# Design review: a helical minibinder against a gene transfer agent family protein

The starting design was a 91-residue minibinder that laid its second and third helices against the target, a gene transfer agent family protein.

Target: MSNRFLGEVDVTVDGKAYKLRFDFNAMCEFEDHSGKDAMQAFEAVEAGKIGIRDLRLLTLACMLRHHPEATLQEAGDLISHDLSAVMKVMRAAAPAAGDGPGTDQGGAEGNAAPGTAA

Starting design: SEFERLMREMERIIREIRRLIERLAEEYGFSEEFFQELLEDLDDLARYLRRKIKRMQRQGWTAAAARRMMQKFVRWHLAMLEKKVRAALSQ

Here is the predicted structure of the unmutated complex.
């Protein structure tokens, strides 16, 4: 029940329960903490190419909705316990493969490319 | 400006999705908990899009590029909304 409940994943680390949620709030938090594009980070997780520092920040971002006092150290501990937690929560939130935020659907934008509109 | 018009378009889309959620809640009798979750998801989308559009403007993207990004996230949100509603109705 918990894994299908609206894009959340429960993780227990050394007796402490955490609830992760991947939503647009998490995307805002990740971009605020990292200065990087959340969509690119999402794609990197899906591709297995995300660096551990960005994964830790993304994990923290997914923790903050239910755990507003969560720290980077706690996110690191959570990753050490369950490296796949962010992938699990992203899959719980995603409607279907290929429909997530990482879908590249910008193909019909030839007249709006950067530098052409200026 | 074109970005101000885009921002207004985004806010109108958010209002239209909210009305859709309200109609679905009334038609299918969503629990208060589920209804509030859908509204919170929508508020999060609106907050993210406002920030993203302004950031793209500061970074020198065209309004057309920002609109395409907005449309991508709106489509993704609507797909998620449909999935959640289907799951709720199958219980």

All structures and effects on binding described here were computed rather than measured.

At the center, the binder's Leu45, Tyr48, Phe73 and Trp76 surrounded target Phe24, part of a nonpolar patch that included Met27 and Met39. Along helix 2, acidic residues paired with target Arg21 and Arg65, and basic residues with target Glu31, Asp32 and Asp37. Helix 3 ran beside the target loop containing Pro95 and Pro101. Each round tested a variant of the running best, and its mutations were carried forward only if predicted binding improved.

## Round 1: arginine 47 to leucine, tryptophan 76 to valine

This variant was predicted to bind worse than the starting design. Trp76 had touched target Phe22, Phe24 and the proline-containing loop, whereas Arg47 only grazed target Asn25 and Cys28. The variant could not be placed reliably. Losing the large ring was the likelier cause, though the mutations were not separated.

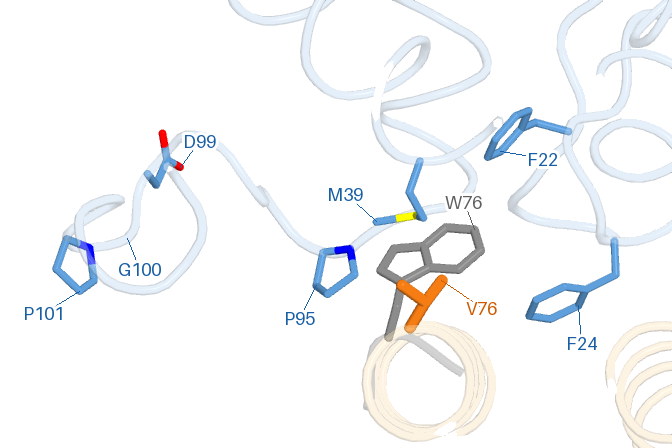
Tryptophan 76 to valine, with the old side chain in gray, the new one in orange, and target residues including Phe22, Phe24 and Pro95 in blue. Each close-up shows one of several predicted models, with close polar atoms joined by dashes; some don't hold up in repeat predictions, and the text doesn't count them.

## Round 2: phenylalanine 34 to tyrosine, arginine 68 to valine

Predicted binding after these mutations was on par with that of the running best. Neither position held a steady contact with the target before or after, which probably explained the indifference.

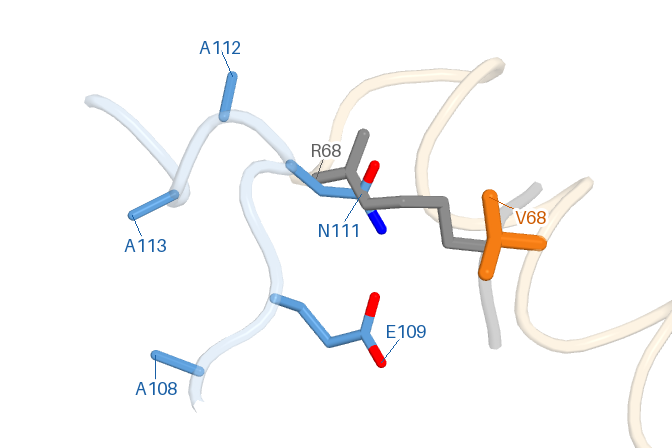
Arginine 68 to valine, with target Glu109, Asn111 and Ala112.

## Round 3: phenylalanine 73 to alanine

The computed outcome was a large improvement in binding, and Ala73 was carried forward. The phenylalanine, on helix 3, had touched target Phe24, Met27, Met39 and Pro101, while alanine kept only Phe24 and Met39. Nearby, binder Trp76 traded target Phe24 and Gly100 for Phe42, and binder Lys72 gained a salt bridge to target Glu43. The bulky ring may have crowded the patch and kept its neighbors from settling.

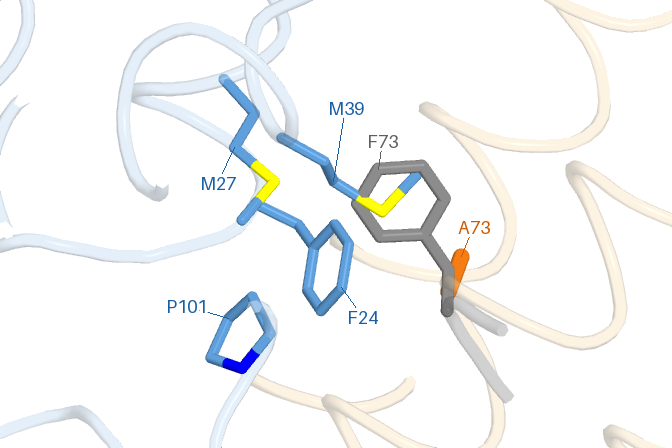
Phenylalanine 73 to alanine, with target Phe24, Met27, Met39 and Pro101.

## Round 4: lysine 84 to tryptophan

Carrying this mutation, the binder was expected to bind no differently from the running best. Lys84 had rested against target Leu6, near the like charge of Arg21. Tryptophan touched target Phe5 and Leu6 and hydrogen-bonded to the Phe5 backbone, but binder Asp41 lost its salt bridge to Arg21. The gains and the loss may have canceled.

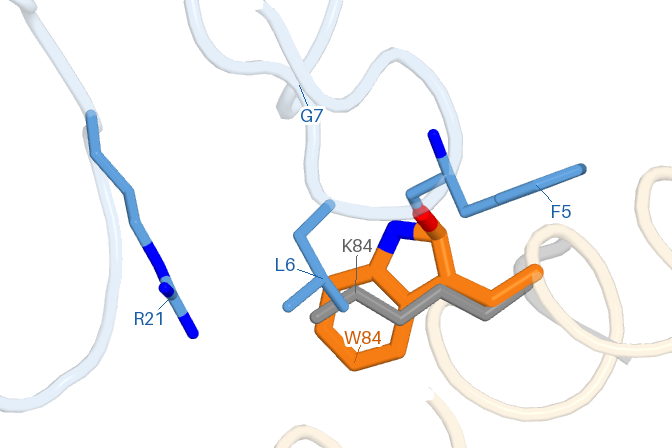
Lysine 84 to tryptophan, with target Phe5, Leu6 and Arg21.

## Round 5: arginine 51 to glycine

The glycine variant was predicted to bind worse. Arg51 had formed a salt bridge with target Asp32, and glycine made no lasting contact. The missing charge pair probably mattered, and glycine's flexibility may also have weakened helix 2.

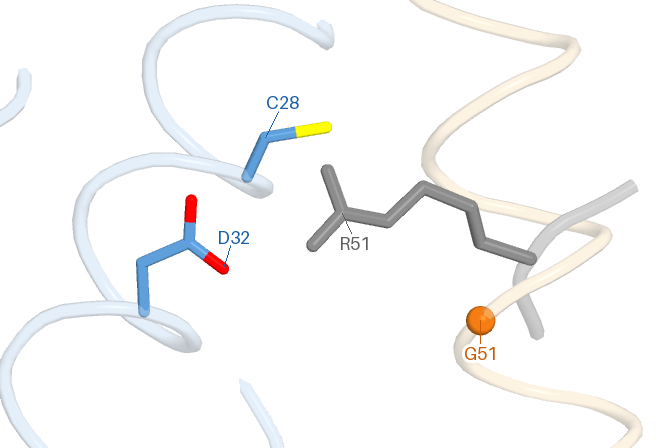
Arginine 51 to glycine, with target Cys28 and Asp32.

## Round 6: lysine 83 to tyrosine

Modeled binding after this mutation was worse than that of the running best. Tyrosine preserved the contact with target Leu6 but lost the hydrogen bond to the backbone of target Ala94, and binder Ala79 came away from target Pro95. A flexible, positively charged donor seemed to suit this backbone better than a rigid ring.

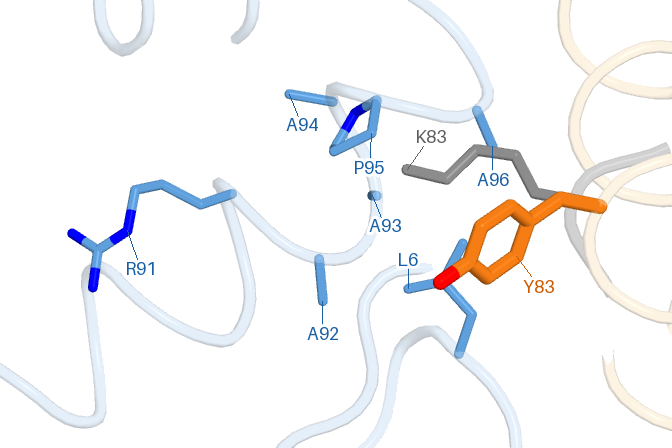
Lysine 83 to tyrosine, with target Leu6, Ala94, Pro95 and Ala96.

## Round 7: lysine 72 to isoleucine

The outcome for predicted binding was a loss. Both side chains touched target Met39, but only lysine could form the salt bridge to target Glu43. A new pairing between binder Arg68 and target Glu109 apparently did not compensate.

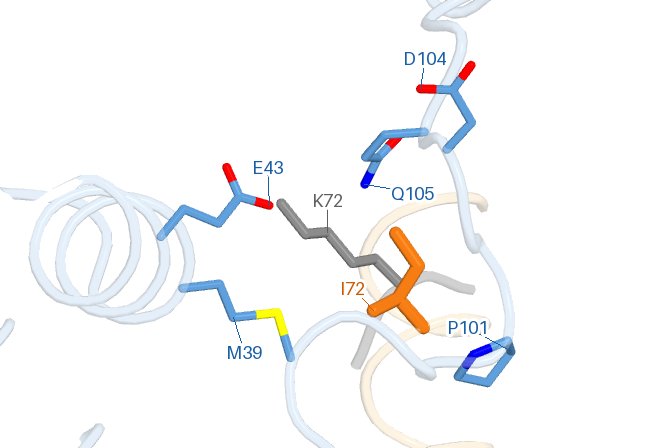
Lysine 72 to isoleucine, with target Met39 and Glu43.

## Round 8: arginine 55 to tryptophan

With this mutation, the design was predicted to be a far weaker binder than the running best. Arg55, late in helix 2, had paired with target Glu31, whereas tryptophan found no steady partner. Binder Trp76 also shifted from target Phe22 and Met39 toward Phe24, suggesting that the salt bridge helped position the wider interface.

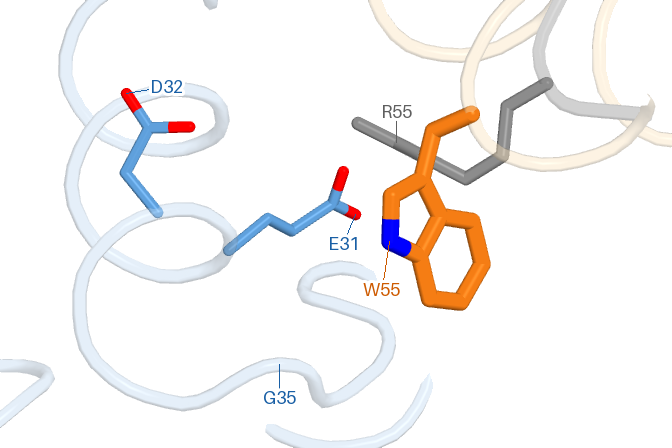
Arginine 55 to tryptophan, with target Glu31, Asp32 and Gly35.

## Round 9: leucine 45 to tyrosine, arginine 55 to tyrosine

This variant bound far worse in the prediction, and no dependable bound arrangement emerged. Leu45 had lain against target Phe24, and Arg55 had paired with target Glu31. Given the previous round, losing the arginine could have been enough, so the effect of Tyr45 remained unknown.

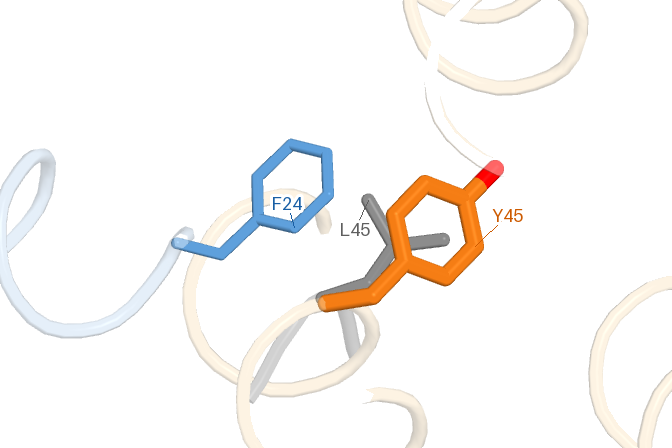
Leucine 45 to tyrosine, with target Phe24.

## Round 10: tryptophan 61 to histidine

Computed binding after this mutation matched the running best closely. Trp61, in the loop between helices 2 and 3, had lain along target Asn111 through Pro114, and histidine kept none of that. This stretch near the target's end may be too flexible for such contacts to contribute much.

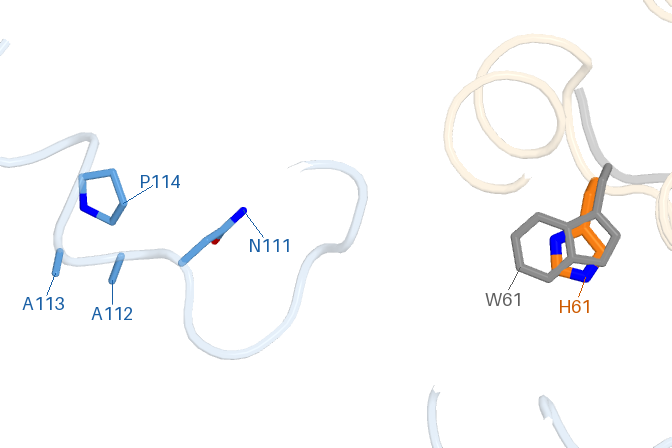
Tryptophan 61 to histidine, with target Asn111 through Pro114.

## Round 11: glutamine 59 to phenylalanine

The predicted outcome was essentially no change in binding. Gln59, at the end of helix 2, had only brushed target Pro114, and phenylalanine made no stable contact. The added nonpolar surface apparently had nothing to cover.

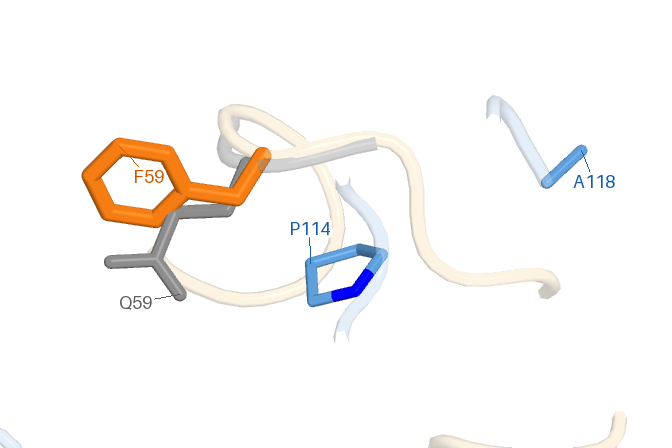
Glutamine 59 to phenylalanine, with target Pro114 and Ala118.

## Round 12: tryptophan 76 to tyrosine

Carrying tyrosine here, the design was expected to bind more weakly than the running best. Tryptophan had reached target Phe22, Met27, Met39, Phe42 and Pro101, while tyrosine touched Phe24 and Pro95 instead. An aromatic ring alone seemed insufficient, and the larger indole was probably needed to span the patch.

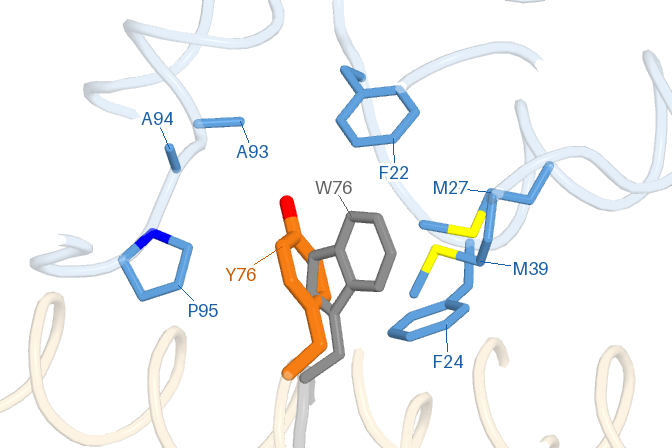
Tryptophan 76 to tyrosine, with target Phe22, Phe24, Met27, Met39 and Pro95.

## Round 13: tyrosine 48 to leucine

The leucine variant was predicted to bind far worse. From the middle of helix 2, Tyr48 had covered target Phe24, Met27, Cys28 and Glu31 while hydrogen-bonding to Glu31. With leucine, the binder's placement became uncertain. The site probably depended on a broad ring with a polar tip, and leucine offered neither.

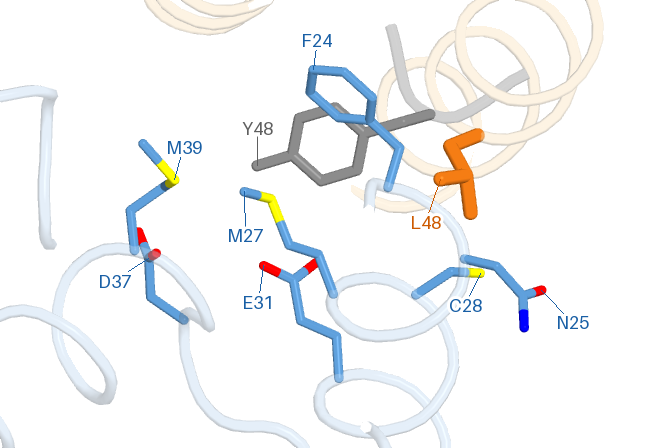
Tyrosine 48 to leucine, with target Phe24, Met27, Cys28 and Glu31.

## Round 14: methionine 69 to isoleucine, lysine 83 to arginine

Predicted binding after these helix 3 mutations was level with that of the running best. Isoleucine settled against target Met39, which the methionine had hardly reached. Arginine left target Leu6 but kept the backbone hydrogen bond to Ala94 and added one to Ala92. This fit a preference for a flexible basic donor at position 83, although arginine was not tested alone.

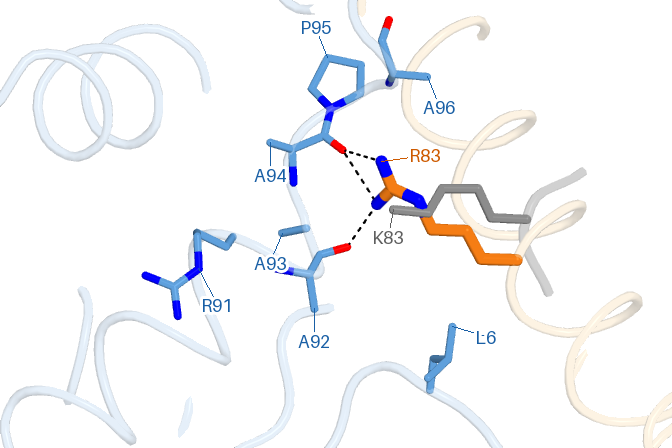
Lysine 83 to arginine, with target Leu6, Ala92 and Ala94.

## Round 15: tyrosine 48 to arginine, glutamine 59 to leucine

The computed outcome was a large loss of binding, with no trustworthy model of the complex. Gln59 had scarcely met the target and had tolerated phenylalanine, so suspicion fell on position 48. Arginine could in principle pair with target Glu31, but probably could not replace the ring over target Phe24 and Met27.

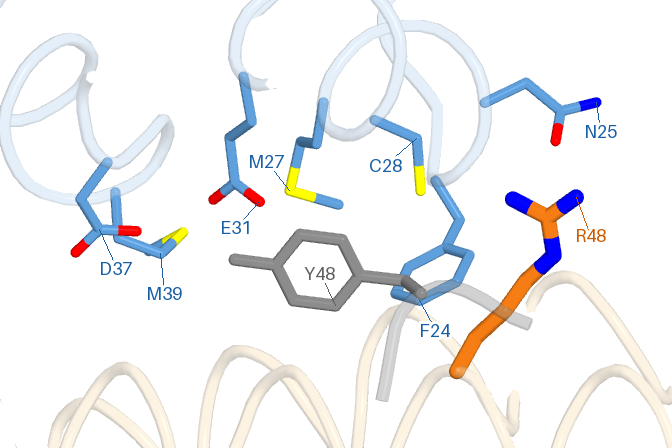
Tyrosine 48 to arginine, with target Phe24, Met27 and Glu31.

## Round 16: lysine 72 to tyrosine, tryptophan 76 to arginine

With both mutations, the design was predicted to be a far weaker binder, and its position on the target was unresolved. Tyrosine removed the charge that had paired with target Glu43, and arginine introduced one where tryptophan had met nonpolar side chains. Single mutations at each position had already fared poorly, so both may have contributed.

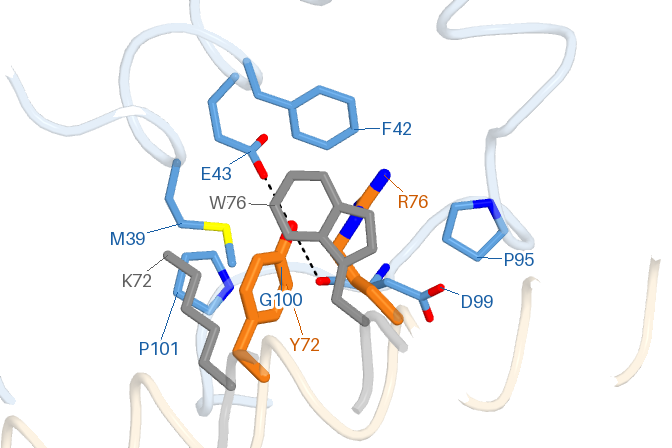
Tryptophan 76 to arginine and lysine 72 to tyrosine, with target Met39, Phe42, Glu43 and Pro101.

## Round 17: glutamate 40 to methionine, alanine 87 to phenylalanine

This variant was predicted to bind better, and both mutations joined Ala73 in the running best. On helix 2, methionine lay against target Arg65 in place of the glutamate's salt bridge. Near the end of helix 3, phenylalanine reached target Leu6, where alanine had made no steady contact. Added nonpolar contact may have helped, but neither mutation could be credited alone.

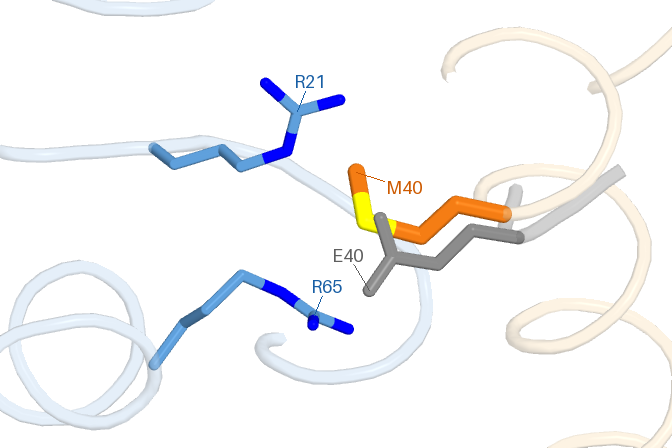
Glutamate 40 to methionine, with target Arg21 and Arg65.

## Round 18: methionine 80 to valine, alanine 88 to valine

Modeled binding after these mutations was better than that of the running best, and both were kept. Met80 had touched target Ala93, whereas valine met Ala94 and Pro95. Val88 added a contact with target Phe5. Elsewhere, binder Glu33 paired with target Arg4 and binder Lys83 hydrogen-bonded to the backbone of target Arg91, while binder Ala73 left target Met39. Together the valines may have seated helix 3 more snugly against the target's loops.

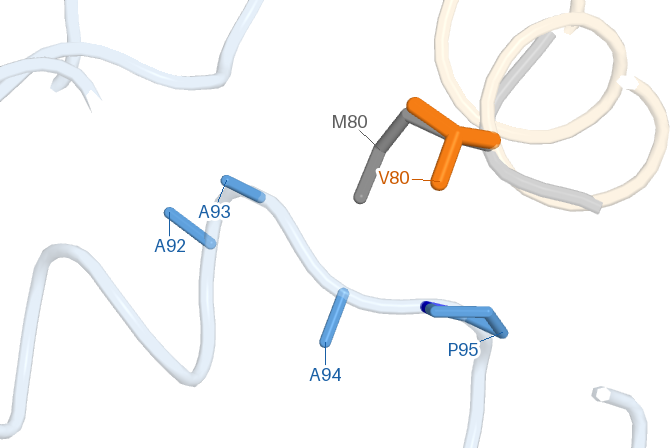
Methionine 80 to valine, with target Ala93, Ala94 and Pro95.

## The resulting design

The round 18 variant ranked best overall, carrying Met40, Ala73, Val80, Phe87 and Val88. It was predicted to bind far better than the starting design, and its interface was modeled with confidence.

Final design: SEFERLMREMERIIREIRRLIERLAEEYGFSEEFFQELLMDLDDLARYLRRKIKRMQRQGWTAAAARRMMQKAVRWHLAVLEKKVRFVLSQ

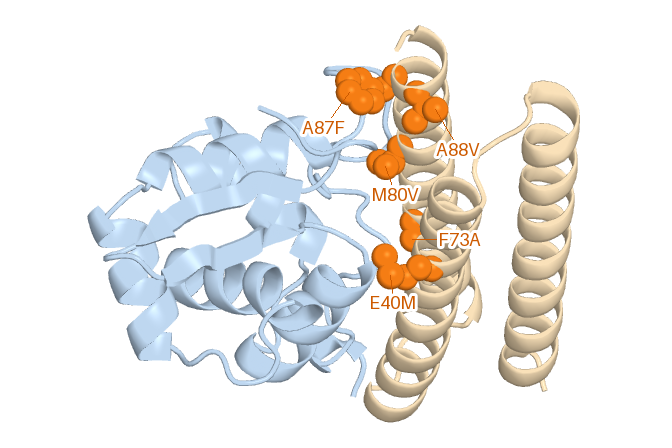
The whole final complex, with the target in pale blue, the binder in pale orange, and side chains that differ from the start as orange spheres.

## What this target wants from a binder

The predictions favored two aromatic anchors on the nonpolar patch around target Phe24, Met27 and Met39: tyrosine at binder position 48, hydrogen-bonded to target Glu31, and tryptophan at 76. Beside them, position 73 did far better with alanine than with phenylalanine.

Around that core, they favored basic side chains: Arg55 for target Glu31, Arg51 for target Asp32, Lys72 near target Met39 and Glu43, and lysine or perhaps arginine at 83 for the target backbone at Ala94. Nonpolar residues were favored toward the edge, though only tested in pairs: Met40 with Phe87, reaching target Arg65 and Leu6, and Val80 with Val88, reaching target Pro95 and Phe5.

The mutations tried at binder positions 34, 59, 61, 68, 69 and 84 made little computed difference. The changes to avoid, by these predictions, were shrinking or charging either aromatic anchor, restoring bulk at 73, and trading the basic residues at 51, 55, 72 or 83 for uncharged ones.